Designing a minibinder against a Saccharomonospora FHA domain

The surface this binder covers is a patch of short strands and neighboring loops on an FHA domain-containing protein from Saccharomonospora. It is largely polar, with threonine, serine, glutamine and aspartate side chains alongside a tryptophan and a proline. The binder is a helical protein of 94 residues. All structures and binding effects described here come from computation, and none is an experimental result.

Target sequence: PAPGADPYGQQGYGAPGAPPGAPGAPPGMPPGANRPLSAMLQLDDGSNRTYSLKQGGNVVGRGQDADFRLPDTGVSRRHLEVTWDGQSATLADIGSTNGTTVNGTPIQTWQLADGDVIRVGHSSLVFRTQG

Starting binder: SRRRREMVRLVVELMARFVRLNAGRSDPAAVESFAEINALNARMALRDKGVSRRTARRILREAERRARRRRGEYSPEQRRAVRQFFRHLRRLLQ

A model of the two together, with the target as the first chain:
Amino acid sequence: PAPGADPYGQQGYGAPGAPPGAPGAPPGMPPGANRPLSAMLQLDDGSNRTYSLKQGGNVVGRGQDADFRLPDTGVSRRHLEVTWDGQSATLADIGSTNGTTVNGTPIQTWQLADGDVIRVGHSSLVFRTQG
Amino acid sequence: SRRRREMVRLVVELMARFVRLNAGRSDPAAVESFAEINALNARMALRDKGVSRRTARRILREAERRARRRRGEYSPEQRRAVRQFFRHLRRLLQ
């Protein structure tokens, strides 16, 4: 229940009632904070297209080789990259022509949070996490 | 001034967001890297609002004072993260 339980105070003891949280979580972290997450980008254009982030780099762009393709002419062929490590996502504009904003602010690199709204060209993407 | 107070709040809010996003992360190198990213975001936000470098330095000093007054709200790890954020932002404004 409570996310703040000592996640690894019982390690090495073999204590019953294994600690809450995911096995293999780094020591010293609260339970829940180390739980594997899934993450996605949701296109906010009525279609509700989604793209589930893979571990590592994920390219968003208009080009055929982008991982999440947007048919928006204001989006560069390779516009931005979202790097996902299973807990946090980092967005980087990778040389777009028209730039990238998050929540209305122009950015080059941004640590994404659940609910962040990314604008590229005429498209809006919402970053979501689920765990 | 009202504009300056708003910009101080913006920087403090971006710092607080950084601290929340990295709560529970155990890798100090990762936290340092995110501090640098979030400090750059704060610098760019001030520039986007038309704030000069000189005025941004004043805003930084006030934001640091606010964060210091609230240090009791943070764990030791979070206090280190706050210091890293402001160190990087200060560097960007030199």

In the starting model, the binder's first helix lays Arg17 against target Trp110, and that arginine also forms a salt bridge with Asp116 and a hydrogen bond to the backbone of Gln111. Binder Leu21 rests on target Gln111 and Ala113, while Asn22 hydrogen bonds to Gln111. From the following loop, Arg25 reaches target Asp85 and Ser88. On the second helix, Phe34 and Asn38 meet target Gln111, Ile37 meets Thr109, and Asn41 touches Trp110 and bonds to the Thr109 backbone.

Each variant is compared with the working design, meaning the best one so far. Edits always refer to binder residues.

The first variant, Leu21→Lys, is a much poorer predicted binder. Leucine on the first helix gives a nonpolar cover to target Gln111 and Ala113, and with lysine the calculation cannot place the binder reliably. A likely reason is that a charged group is costly to bury against alanine's methyl group. Leu21 stays.

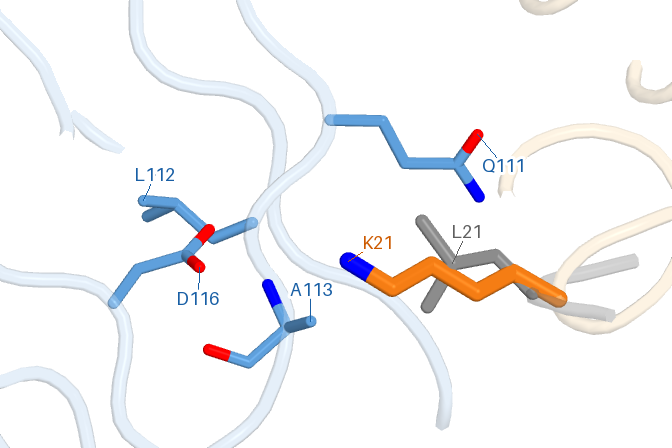
Leu21→Lys laid onto the earlier pose near target Gln111, Leu112, Ala113 and Asp116, with the old side chain gray, the new one orange and target residues blue. Dashes in these pictures mark polar contacts in a single prediction; the text goes by what most predictions agree on, which may be fewer bonds.

Ala45→Asp ranks lower. Neither residue holds a lasting contact with the target from this spot on the second helix. The binder moves somewhat, so that its Ser26 hydrogen bonds to target Asn34 and its Phe34 touches target Ser88, but those gains do not explain a loss. Aspartate's weaker preference for helices may contribute, and the alanine is retained.

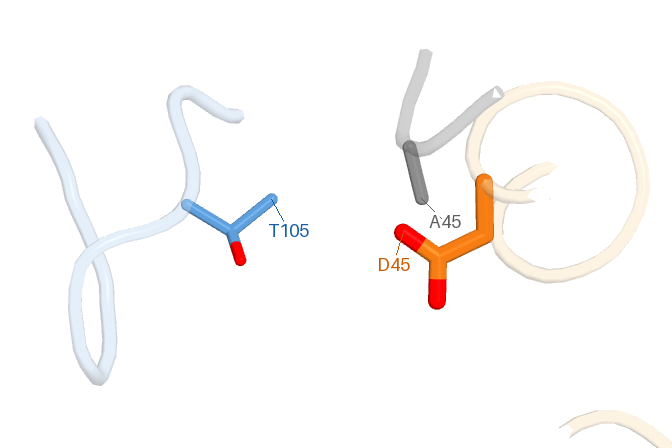
Ala45→Asp, shown with target Thr105.

With Ile37→His, the variant is strongly disfavored by the calculation. Isoleucine on the second helix sits against target Thr109, whereas the histidine version has no dependable docking arrangement. A flat, polar ring is probably a poor substitute for a branched hydrocarbon next to threonine's methyl group. The edit is dropped.

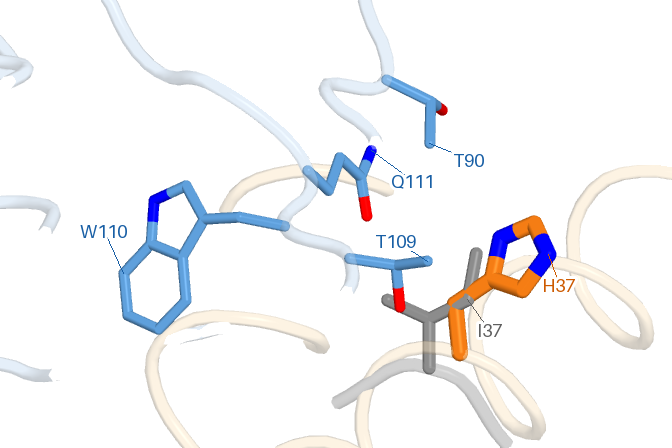
Ile37→His beside target Thr90, Thr109, Trp110 and Gln111.

Phe34→Leu gives a better predicted binder. Phenylalanine on the second helix touches target Gln111, and leucine keeps that contact while also meeting Ser88. The binder adjusts its position, bringing its Ile37 against target Thr90. The smaller, more flexible side chain plausibly lets the helix settle more snugly on the strands. This becomes the working design.

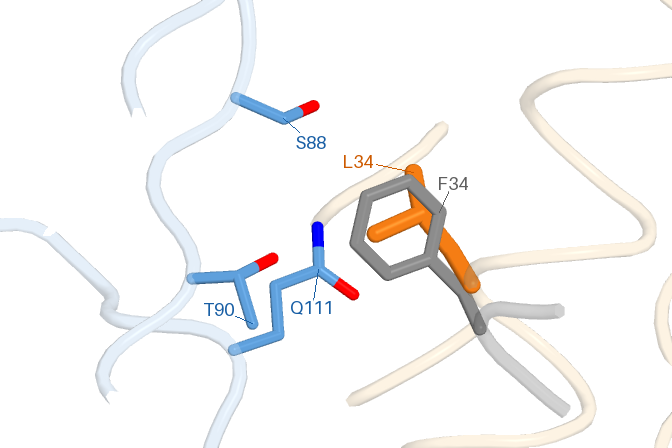
Phe34→Leu among target Ser88, Thr90 and Gln111.

Farther along the second helix, Asp48→His is disfavored. Aspartate only grazes Pro106 in a target loop, while histidine makes fuller contact with it and the binder shifts. A ring against proline is often a reasonable pairing, so the contacts do not account for this result. More contact evidently does not guarantee a higher rank, and Asp48 remains.

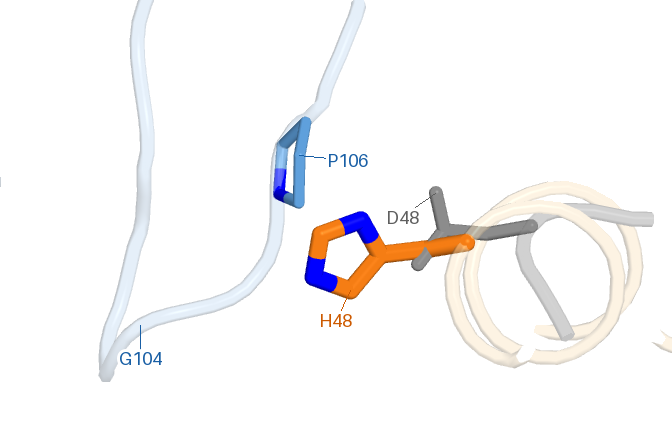
Asp48→His near target Gly104 and Pro106.

Ile37→Leu ranks far lower. In the working design, this isoleucine now lies against target Thr90 and Trp110, and with leucine no trustworthy complex emerges. The two residues are isomers with similar hydrophobicity, but isoleucine branches one carbon closer to the backbone. Together with the histidine result, that suggests the site needs a particular shape as well as a nonpolar surface. Ile37 is kept.

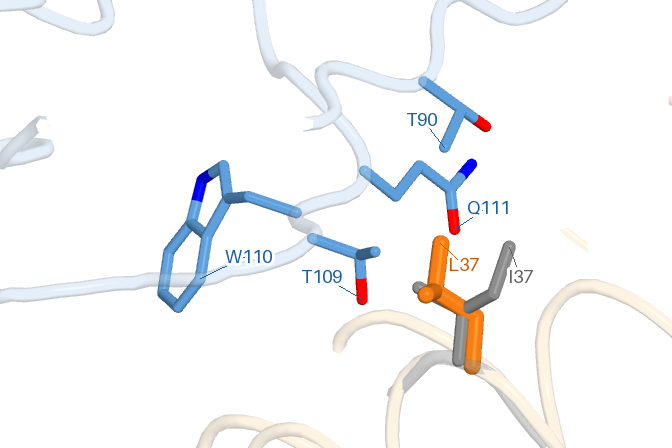
Ile37→Leu laid onto the earlier pose, with target Thr90, Thr109, Trp110 and Gln111.

The calculation heavily disfavors Asn38→Thr. Asparagine on the second helix hydrogen bonds to target Gln111, and with threonine the binder's placement becomes uncertain. Threonine can form hydrogen bonds too, but its hydroxyl sits closer to the backbone and may fall short of the glutamine. Its branching also tends to suit helices poorly. The working design is unchanged.

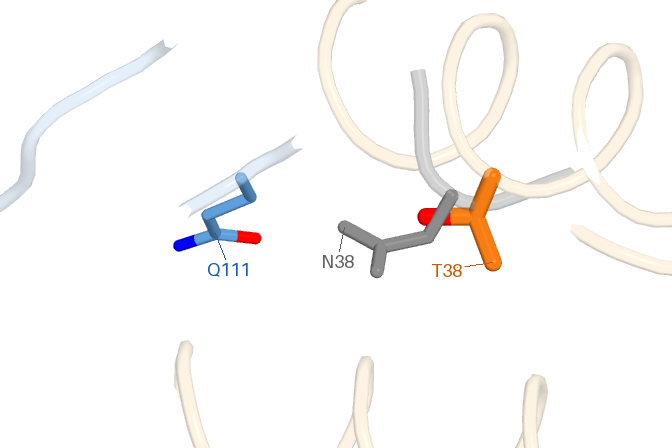
Asn38→Thr next to target Gln111.

Arg3→His leaves the ranking essentially where it is. The position is near the beginning of the first helix, and neither side chain engages the target consistently. The modelled binder moves a little, but this positive charge appears to matter little to the interface. Arg3 stays, since the edit offers no clear gain.

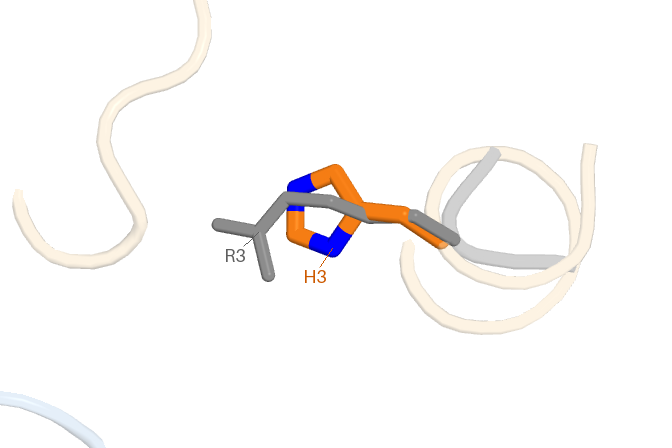
Arg3→His with the old binder laid onto the new pose and no target residue close enough to draw.

For Gln78→Glu, the result is a comparable predicted binder. This residue belongs to the fourth helix and has no persistent target partner in either form. Although the binder shifts somewhat, an added negative charge away from the interface seems to be tolerated. The edit is not carried forward.

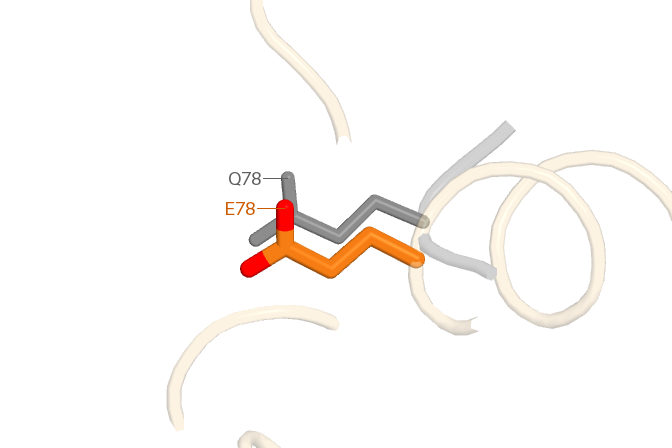
Gln78→Glu, with no target residue near enough to be shown.

Asn38→Ser makes a poorer predicted binder. The hydrogen bond to target Gln111 disappears, and serine finds no stable replacement. As the binder moves, its Leu14 gains contact with target Trp110, but its Ile37 leaves Thr90. Both hydroxyl residues tried here fare worse than asparagine, which points to the reach and geometry of the amide as the useful features. Asn38 stays.

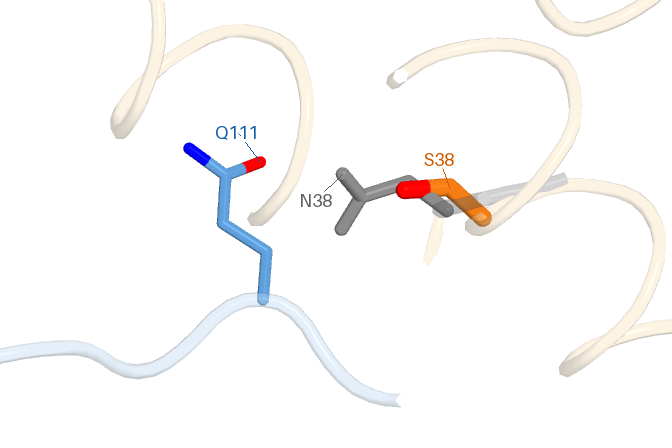
Asn38→Ser alongside target Gln111.

One helical turn later, Asn41→Ser ranks far higher. In the working design, asparagine touches target Trp110 but no longer has the hydrogen bond to the Thr109 backbone seen at the start. Serine restores that bond and keeps the tryptophan contact, while a shift brings binder Leu40 onto target Thr109. The shorter side chain probably lets the helix approach the strand with its hydroxyl well placed. The same substitution thus has opposite effects at positions 38 and 41. Ser41 joins the working design.

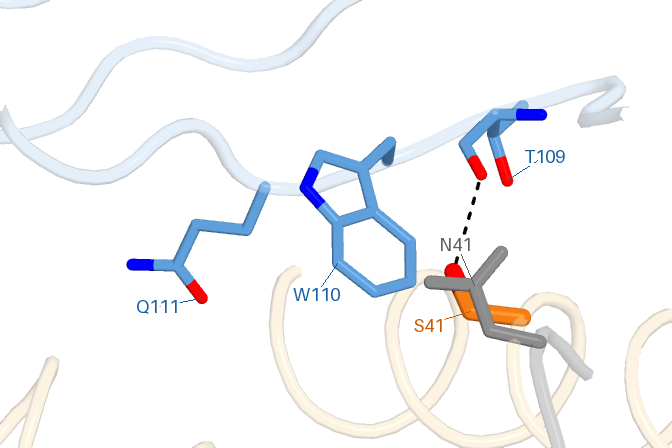
Asn41→Ser with target Thr109, Trp110 and Gln111.

The next variant pairs Ala23→Leu with Arg25→Tyr and is a far poorer predicted binder. Both sit in the loop after the first helix. Ala23 has no regular target contact, but Arg25 forms a salt bridge with target Asp85, leans on Gln87 and hydrogen bonds to Ser88. The variant cannot be docked with any certainty. Tyrosine lacks the charge for that salt bridge, making it the likelier cause, though the leucine could also disturb the loop. Neither edit is tested alone, and neither is kept.

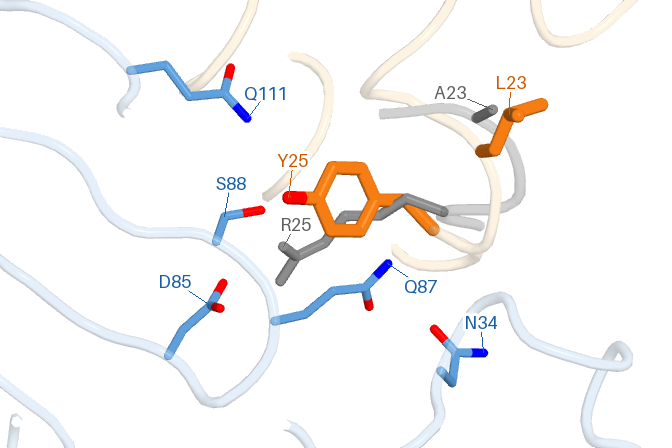
Ala23→Leu and Arg25→Tyr laid onto the earlier pose, with target Asn34, Asp85, Gln87, Ser88 and Gln111.

Leu40→Arg together with Asp48→Val is favored by the calculation. On the second helix, Leu40 rests against target Thr109, which the arginine merely brushes. Asp48 by now lies against target Pro106, and valine keeps that contact. A small hydrocarbon may suit the proline ring better than a carboxylate does, and arginine may be comfortable at an exposed rim. The pair also makes the binder more positive. The gain cannot be assigned to either edit, and both enter the working design.

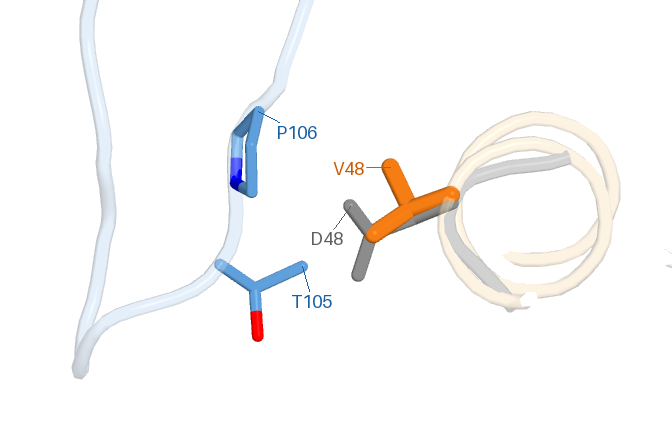
Asp48→Val beside target Thr105 and Pro106.

Arg40→Phe ranks much lower. Arginine's light touch on target Thr109 is lost, phenylalanine finds no consistent partner, and the binder adopts a different arrangement on the target. Such a small lost contact hardly explains so large a drop. Since both leucine and arginine are compatible with the earlier binding mode, the rigid aromatic ring may be the difficulty. Arg40 is retained.

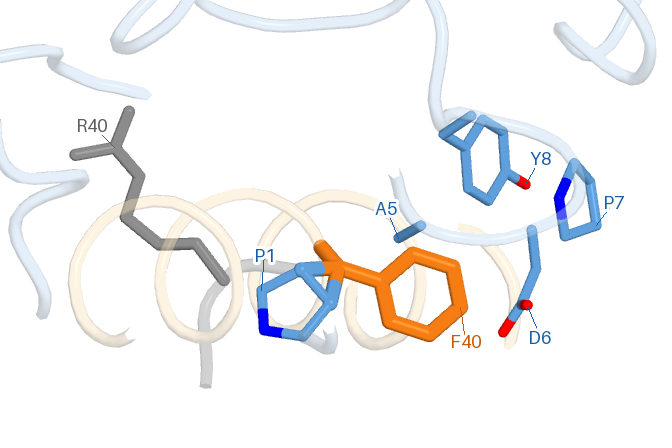
Arg40→Phe with the old binder laid onto the new pose, near target Pro1, Ala5, Asp6, Pro7 and Tyr8.

Combining Asn22→Asp and Ile37→Val yields a variant that is sharply disfavored. Asn22 on the first helix hydrogen bonds to target Gln111, and Ile37 on the second touches Thr90. With both replaced, the calculation finds no convincing placement. Aspartate trades the amide's hydrogen bond donor for a negative charge, while valine keeps isoleucine's branching but is a carbon shorter. Either or both could be responsible, so the edits are rejected without saying much about each one separately.

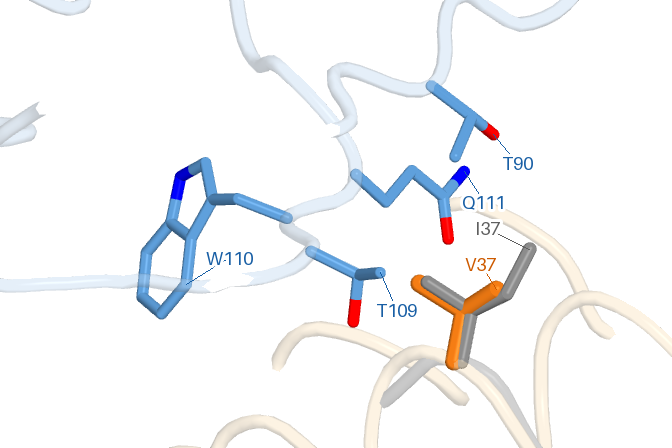
Ile37→Val laid onto the earlier pose, with target Thr90, Thr109, Trp110 and Gln111.

Val48→Asn ranks about level with the working design. Valine lies against target Pro106, whereas asparagine hydrogen bonds to that proline's backbone, with the binder docked differently. The tie suggests that position 48 does not strictly need a hydrophobic residue, although the changed arrangement makes this more than a simple exchange of contacts. Val48 stays.

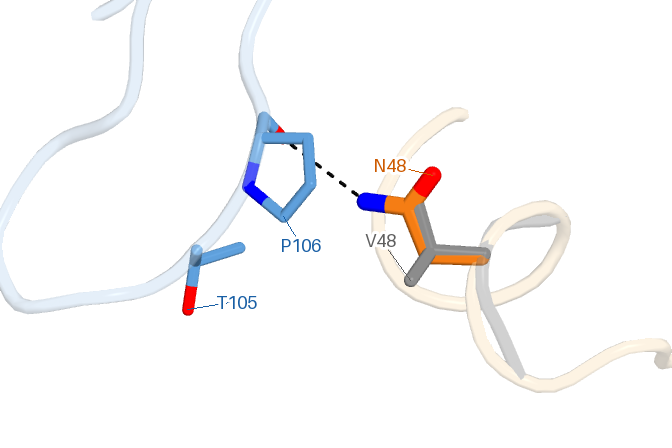
Val48→Asn with the old binder laid onto the new pose, near target Thr105 and Pro106.

The best design overall carries Phe34→Leu, Leu40→Arg, Asn41→Ser and Asp48→Val, all on the second helix. It is a much better predicted binder than the starting sequence, and its interface is modelled with confidence.

Final binder: SRRRREMVRLVVELMARFVRLNAGRSDPAAVESLAEINARSARMALRVKGVSRRTARRILREAERRARRRRGEYSPEQRRAVRQFFRHLRRLLQ

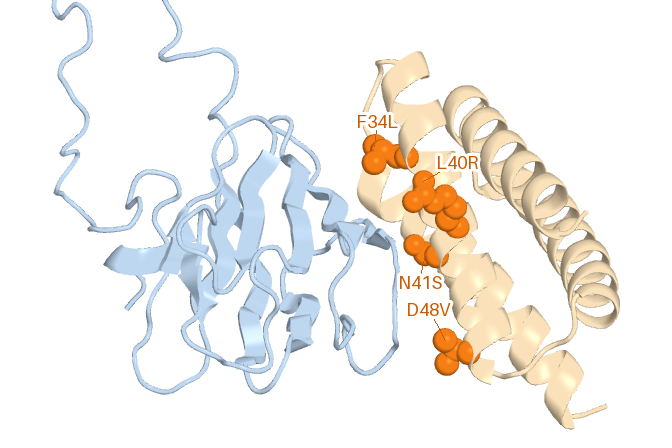
The whole final complex, with the target pale blue, the binder pale orange and side chains that differ from the start shown as orange spheres.

What the predictions favor on this target is a close fit around its Trp110 and Gln111. Target Gln111 is surrounded by nonpolar Leu21 and Leu34 and by the hydrogen-bonding amides of Asn22 and Asn38. Leucine is preferred to phenylalanine at binder position 34, and position 37 favors isoleucine against target Thr90. Position 41 does best with the small serine, which bonds to the Thr109 backbone while touching Trp110. Binder Leu14 and Arg17 also meet that tryptophan, and Met44 rests on target Gln108, though none of these three is tested by an edit.

Toward the edges, the modelled interface pairs binder Arg17 with target Asp116 and Arg25 with Asp85, so positive side chains look worth keeping there. Arg40 and Val48 are favored as a pair, with asparagine a comparable option at 48, and the edits at 3 and 78 make little difference. The calculations argue against lysine at 21, histidine or leucine at 37, short hydroxyl side chains at 38, phenylalanine at 40, aspartate at 45 and histidine at 48. They also disfavor Leu23 with Tyr25, and Asp22 with Val37.